An exposed β-strand offers a binder backbone hydrogen bonds, but water satisfies those just as readily, so recognition also depends on the surrounding side chains. On this target, a cupin 2 barrel domain-containing protein from Bacillota, those side chains formed a patchwork of hydrophobic, polar and charged groups.

Target sequence: MKVIKNISPINPMKINDIISNSSGSIASKAICNTESTDIRFFSYAKDESISKEFQEEDSIIYIIEGELKVLYDEENEKKEVTLKEGELIALPSNLNYGIYATKDSKSFNILVK

Starting minibinder, 75 residues: GKIKFEKIKTLGEEIFEKNYIVTFLKAKTVEEALKEAEKIAEEKGWDEDDVVLYQYEDDNGKVRYALVYKEEDEN

Predicted structure:
């Protein structure tokens, strides 16, 4: 593997083989981290969150298990959108957004610039 | 050894760039947070050299604490 890390080549895996939920915690597993590309798996304990932050990259968040809220600011208004299991969202660069887990959740996140 | 303590503005995406487990603490003071972090590290069997205790502000401006455990890459 040239740039893909922390995952076995030519080995089908289920999400529970890749990342686990821990009580009161958010875990991340880095799969690719280059100048232009960042790929990670996340697990989120229910009711935990990642703080709002501006991202340089466009983001894709794919919900493998559970349910997340994307919390974002738009034109001085606080907004949210709910992502359910099996759903994907694209988030533009320079959006101030964070993530809140309404259940124990797992996501696949791709950031590209 | 003692758990390393750092202050950061927000617990944002850069903390999650690596293979990390971020445990959110109930503590409201740094003294309480250090005790809580030591207990968690002991329960999990985490070496104190592999963890950092962060103080940060949540989205409402409230001071919070998180214990970050760093795992190494595997190829």
């Amino acid at each position: 593997m040239k740039v893909i890390k922390n995952i076995s080549p030519i080995n089908p895996m289920k999400i529970n083989d890749i990342i686990s939920n821990s009580s009161g915690s958010i875990a991340s597993k880095a799969i690719c981290n280059t100048e232009s590309t960042d790929i990670r798996f996340f697990s989120y304990a229910k009711d935990e969150s990642i703080s709002k932050e501006f991202q340089e990259e466009d983001s894709i968040i794919y919900i493998i298990e559970g349910e997340l809220k994307v919390l974002y600011d738009e034109e001085n208004e606080k907004k949210e959108v709910t992502l359910k299991e099996g759903e994907l969202i694209a988030l533009p660069s320079n959006l101030n957004y964070g993530i809140y887990a309404t259940k124990d959740s797992k996501s696949f996140n791709i950031l590209v610039k | 050894g003692k758990i390393k303590f750092e202050k950061i503005k927000t617990l944002g995406e850069e903390i999650f760039e690596k293979n990390y487990i971020v445990t959110f603490l109930k503590a409201k003071t740094v003294e309480e947070a250090l005790k809580e972090a030591e207990k968690i590290a002991e329960e999990k069997g985490w070496d104190e050299d592999d963890v950092v205790l962060y103080q940060y502000e949540d989205d409402n401006g409230k001071v919070r604490y998180a214990l970050v455990y760093k795992e190494e890459d595997e190829n």

All structures and binding effects described here came from computation rather than experiment.

In the starting model, the binder's second strand paired through Tyr20, Val22 and Phe24 with target Ser28, Ile26 and Gly24. The preceding loop lay across target Arg40, Phe42 and Glu53, while the binder's tail reached target Lys5 and Asn6. Each trial made swaps in the best binder so far, called the reference.

## Trial 1: Positions 17 and 68

Glu17→Ser with Val68→Ala increased predicted affinity, and both were kept. Loop residue 17 only grazed target Asp38 and Arg40 before and after, and residue 68, in the fourth strand, had no lasting target contact. Binder Glu14 no longer sat near the like-charged target Glu53, so reduced repulsion may have helped, though neither swap could be credited alone.

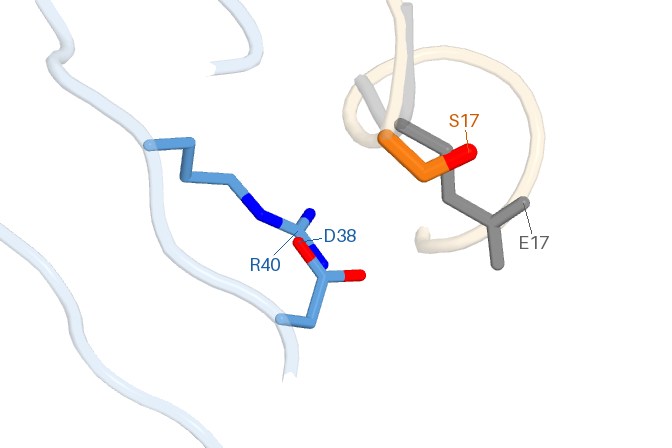
Glu17→Ser near target Asp38 and Arg40, with the old side chain gray, the new one orange and target residues blue. Each close-up shows one of several predicted models, with close polar atoms joined by dashes; the discussion ignores those that don't recur across predictions.

## Trial 2: Position 14

Glu14→Lys was predicted to strengthen binding greatly and joined the reference. The glutamate had made no stable contact, whereas the lysine lay against target Glu53, hydrogen-bonded to it through its own backbone, and also bonded to the backbone of target Phe54. A positive side chain probably settled more easily beside this acid, even without a salt bridge.

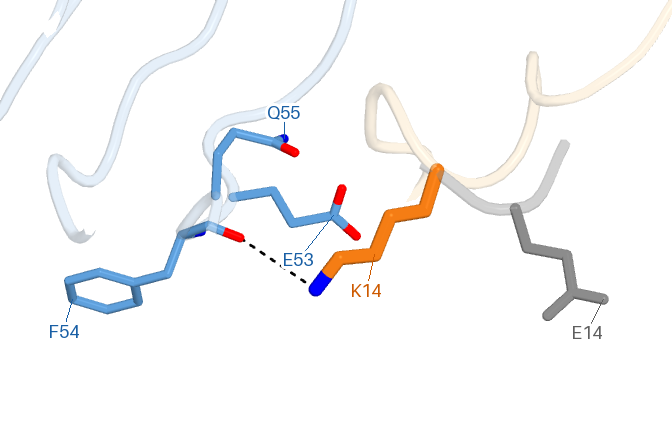
Glu14→Lys with target Glu53, Phe54 and Gln55.

## Trial 3: Position 22

With Val22→Ala, predicted affinity decreased, so valine stayed. Both residues paired with the backbone of target Ile26, leaving no explanation in the contacts. Alanine's weaker preference for β-structure was a possible cause.

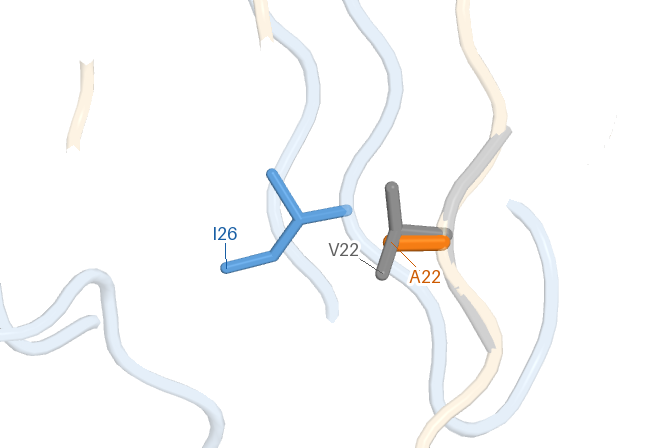
Val22→Ala beside target Ile26.

## Trial 4: Positions 19 and 74

Asn19→Tyr and Glu74→Thr together decreased predicted affinity sharply and were discarded. Binder Asn19 had hydrogen-bonded to target Asn6 and the Ala30 backbone, but tyrosine merely brushed target Ser28. In the tail, residue 74 lost its backbone hydrogen bond to target Asn6. Binder Glu13 also lost its salt bridge to target Arg40, suggesting a disturbance along the loop.

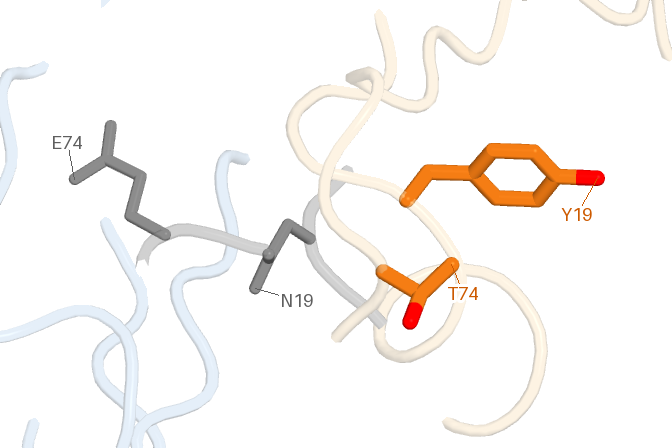
Asn19→Tyr and Glu74→Thr, with the old binder superimposed on the new pose.

## Trial 5: Positions 12 and 20

Combining Gly12→Gln with Tyr20→Leu was predicted to weaken binding greatly, and the reference stood. Glutamine packed against target Ile50 and Glu53, which glycine had only skimmed, while leucine preserved the strand pairing with target Ser28 but lost a further hydrogen bond to it. Binder Leu11 released the backbone of target Ser51, and the salt bridge from binder Glu13 to target Arg40 broke. A side chain at position 12 may have displaced the loop.

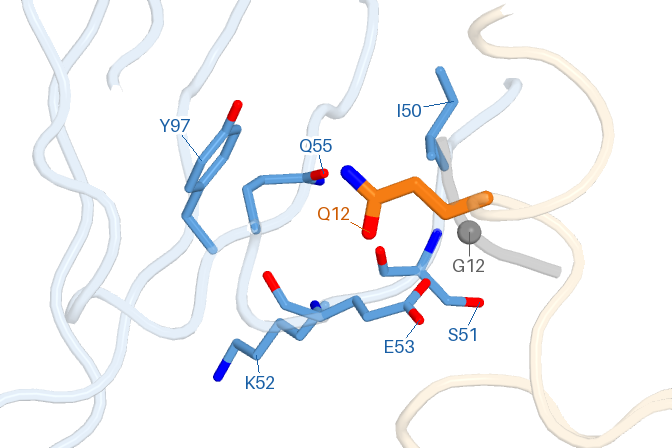
Gly12→Gln near target Ile50, Ser51 and Glu53.

## Trial 6: Positions 13 and 18

After Glu13→Tyr and Lys18→Glu, predicted affinity increased, giving a new reference. Residue 13 traded its salt bridge with target Arg40 and hydrogen bonds to Glu53 and Tyr97 for broader packing across target Arg40, Phe42, Gln55 and Leu111, a partly hydrophobic surface plausibly suited to a ring. Residue 18 kept its backbone bond to target Ser28 and gained a salt bridge with target Lys5. Either swap, or both, could have supplied the gain.

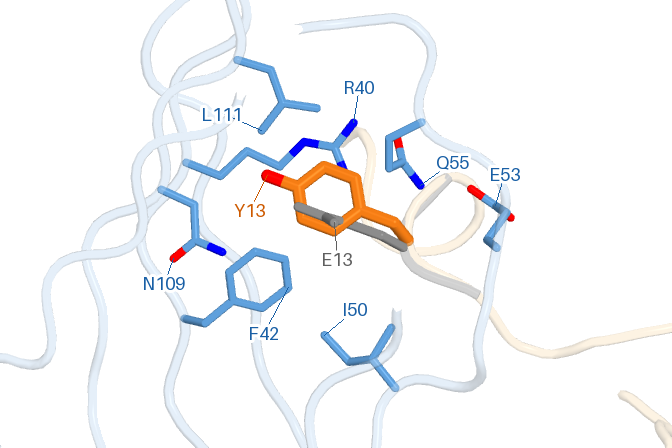
Glu13→Tyr among target Arg40, Phe42, Gln55 and Leu111.

## Trial 7: Positions 20 and 22

Tyr20→Leu plus Val22→Ile decreased predicted affinity, and neither was retained. Strand pairing with target Ser28 and Ile26 survived, but residue 20 again lost its additional bond to Ser28, and binder Glu18 lost its salt bridge to target Lys5. Tyrosine may have helped position the adjoining loop, although the leucine was never tested alone.

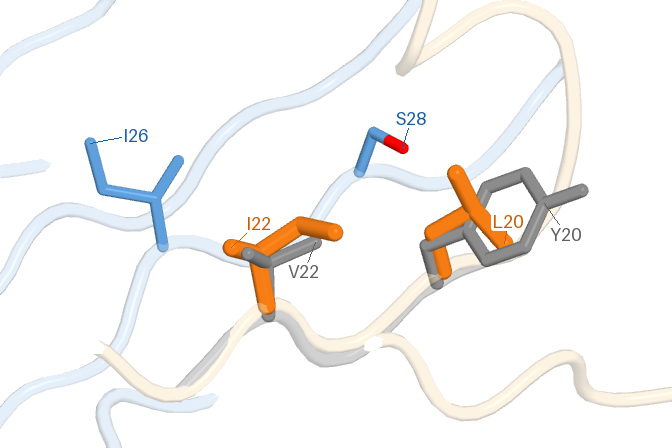
Tyr20→Leu and Val22→Ile opposite target Ile26 and Ser28.

## Trial 8: Position 17

Ser17→Asp left predicted affinity essentially unchanged, so serine remained. Both small polar residues made only glancing contact with target Ala30 and Arg40, and the added charge formed no salt bridge.

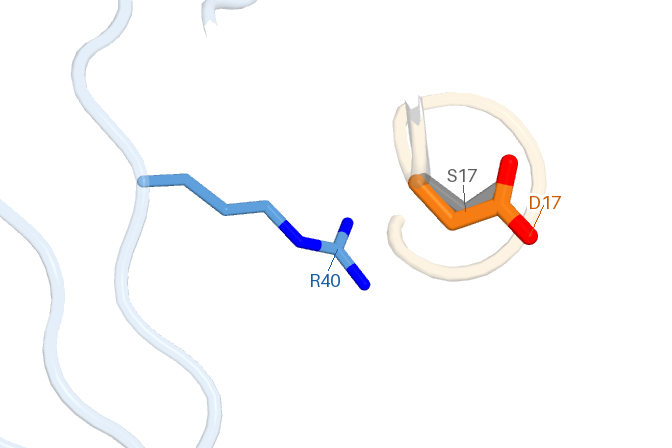
Ser17→Asp near target Arg40.

## Trial 9: Position 22

Val22→Met made little difference to predicted affinity and was not adopted. The backbone bond to target Ile26 persisted, and binder Tyr13 picked up a contact with target Asn109. The strand apparently did not require a β-branched residue here.

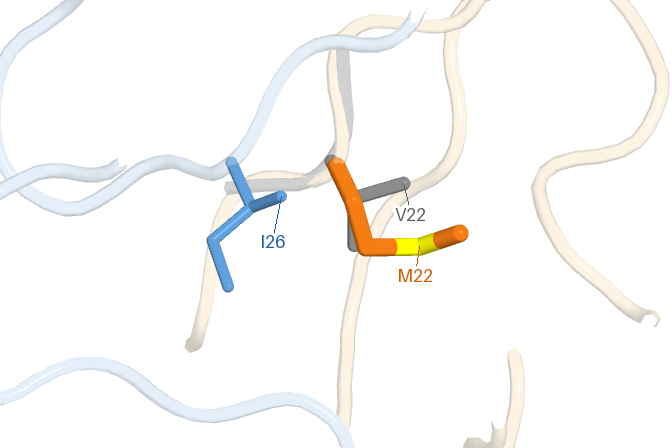
Val22→Met beside target Ile26.

## Trial 10: Positions 12 and 21

Gly12→Asn with Ile21→Phe brought a large decrease in predicted affinity, and both were dropped. Light contacts became closer ones, as asparagine hydrogen-bonded to target Glu53 and phenylalanine rested on target Ser22 and Ser25. Binder Lys14 exchanged its backbone bond to Glu53 for a salt bridge, while binder Asp59 lost hold of target Lys52. The added bulk may have shifted how the binder sat.

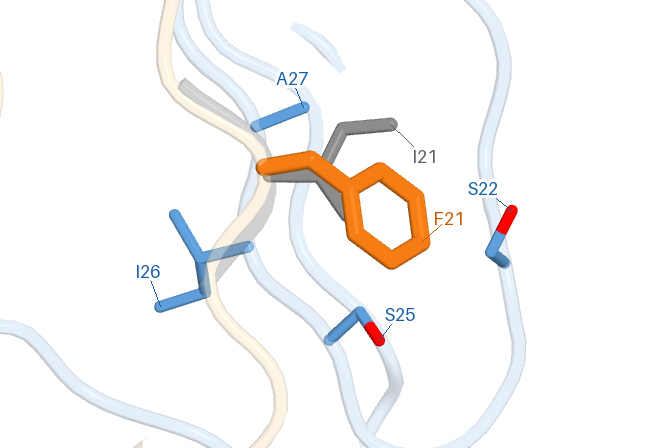
Ile21→Phe with target Ser22, Ser25, Ile26 and Ala27.

## Trial 11: Positions 58 and 73

Asp58→Ser and Asp73→Tyr were predicted to weaken binding substantially, leaving the reference in place. Residue 58, in the third strand, lost only a faint contact with target Ser51. In the tail, tyrosine lay against target Asn6 and Lys29 but gave up aspartate's salt bridge to target Lys5 and hydrogen bond to Asn6. That seemed the likelier cost, along with backbone bonds lost at binder Tyr13 and Glu18.

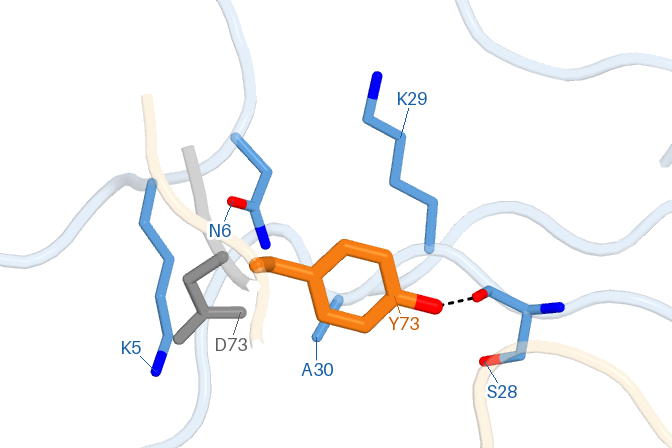
Asp73→Tyr near target Lys5, Asn6 and Lys29.

## Trial 12: Positions 22 and 64

With Val22→Trp and Arg64→Lys, predicted affinity decreased, and the pair was set aside. Tryptophan kept the backbone bond to target Ile26 without adding packing, and residue 64, in the fourth strand, lost a marginal contact with target Glu48. Binder Phe16 stopped packing against target Ser28, perhaps an indirect effect of the large ring.

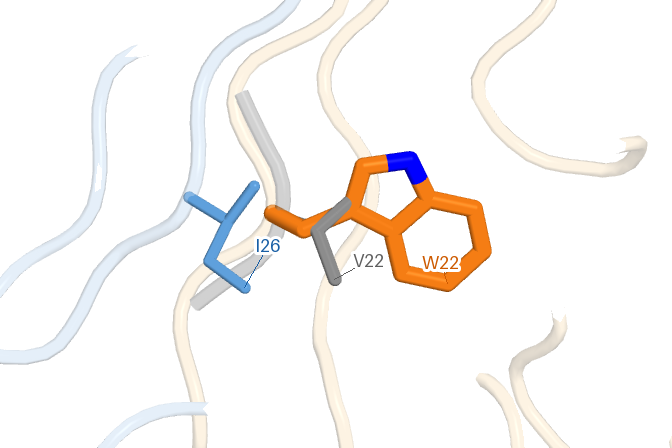
Val22→Trp beside target Ile26.

## Trial 13: Position 59

Asp59→Glu held predicted affinity about level and was not carried forward. The longer acid in this loop still touched target Lys52 and bonded to its backbone, though it no longer packed against target Ser51.

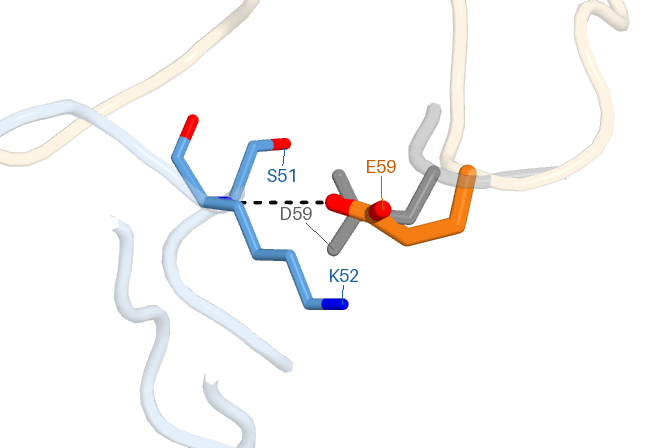
Asp59→Glu with target Ser51 and Lys52.

## Trial 14: Positions 18 and 59

Pairing Glu18→Gly with Asp59→Glu had no clear effect on predicted affinity, so the reference stayed. Glycine kept the backbone bond to target Ser28 but lost the salt bridge to target Lys5, and residue 59 made no persistent contact. Neither that bridge nor the contacts of residue 59 therefore appeared essential.

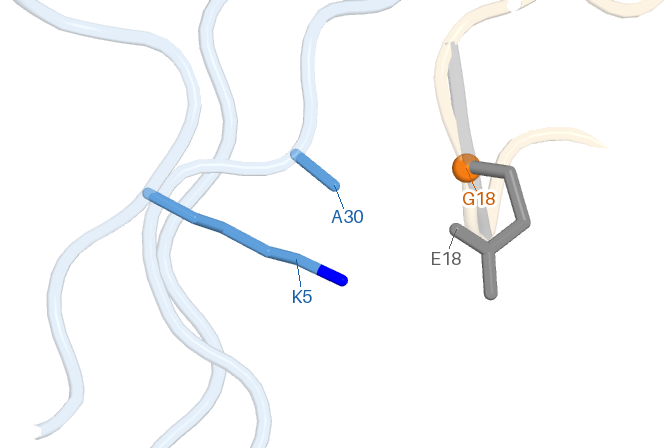
Glu18→Gly near target Lys5 and Ala30.

## Trial 15: Position 17

Ser17→Trp decreased predicted affinity steeply and was rejected. Where serine had hardly reached the target, tryptophan spread over its Asp38, Arg40, Phe42, Asn109 and Leu111. However, binder Tyr13 lost its packing and backbone bond with Arg40, and binder Phe16 its backbone bond to target Ser28. The indole probably competed for a surface that the loop already occupied.

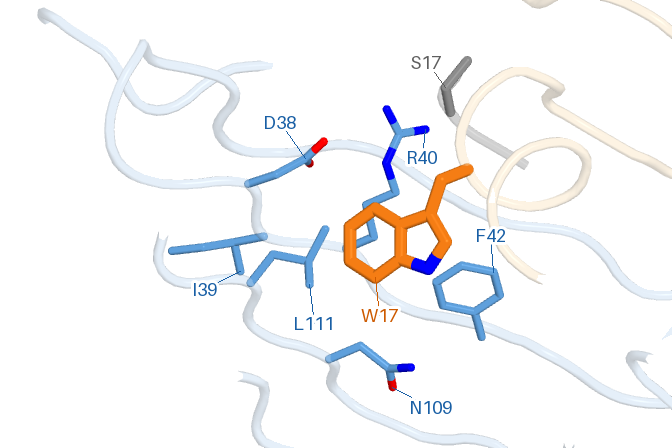
Ser17→Trp among target Asp38, Arg40, Phe42, Asn109 and Leu111.

## Trial 16: Positions 13 and 19

Tyr13→Asn with Asn19→His was predicted to weaken binding greatly, and neither was kept. Binder Asn13 hydrogen-bonded to target Glu53 and Gln55 but lost the ring's packing with target Arg40, Phe42 and Leu111. Histidine leaned on target Lys29, without asparagine's bonds to target Asn6 and Ala30. Both losses plausibly contributed.

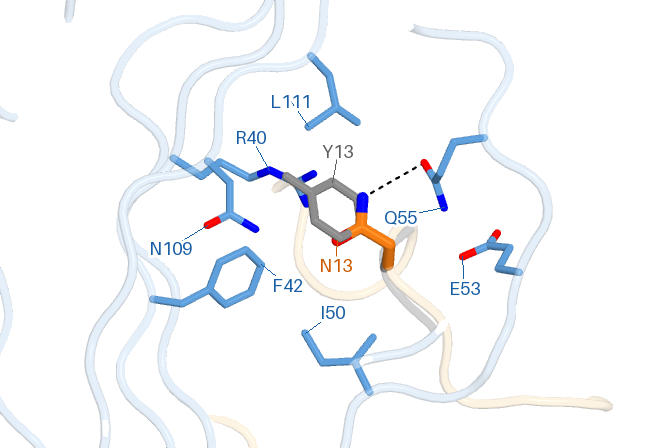
Tyr13→Asn with target Arg40, Phe42, Glu53, Gln55 and Leu111.

## What the target asked of a binder

The best design came from trial 6 and carried Glu13→Tyr, Glu14→Lys, Glu17→Ser, Lys18→Glu and Val68→Ala. Its predicted affinity was far above that of the starting binder, and its interface was modelled with confidence.

Final sequence: GKIKFEKIKTLGYKIFSENYIVTFLKAKTVEEALKEAEKIAEEKGWDEDDVVLYQYEDDNGKVRYALAYKEEDEN

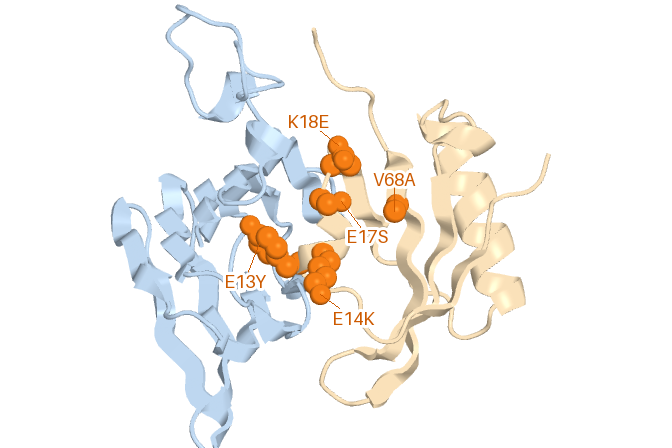
The final complex, with the target pale blue, the binder pale orange and side chains that differ from the start as orange spheres.

The predictions favored a strand paired with target Gly24, Ile26 and Ser28, preceded by a closely fitted loop. In that binder loop, the clearest preference was for lysine over glutamate at 14, beside target Glu53. Paired swaps also pointed to an aromatic ring at 13 over target Arg40, Phe42 and Leu111, asparagine at 19 linking target Asn6 and Ala30, and an acid at 73 facing target Lys5. Along the binder strand, valine or methionine suited 22, and tyrosine seemed preferable to leucine at 20. Binder Phe16 and Phe24 packed against target Ile26 but were never varied.

The predictions argued against alanine at 22 and tryptophan at 17, where small polar residues sufficed, and less directly against replacing binder Gly12. New contacts tended not to pay when they came at the expense of the loop's existing backbone hydrogen bonds.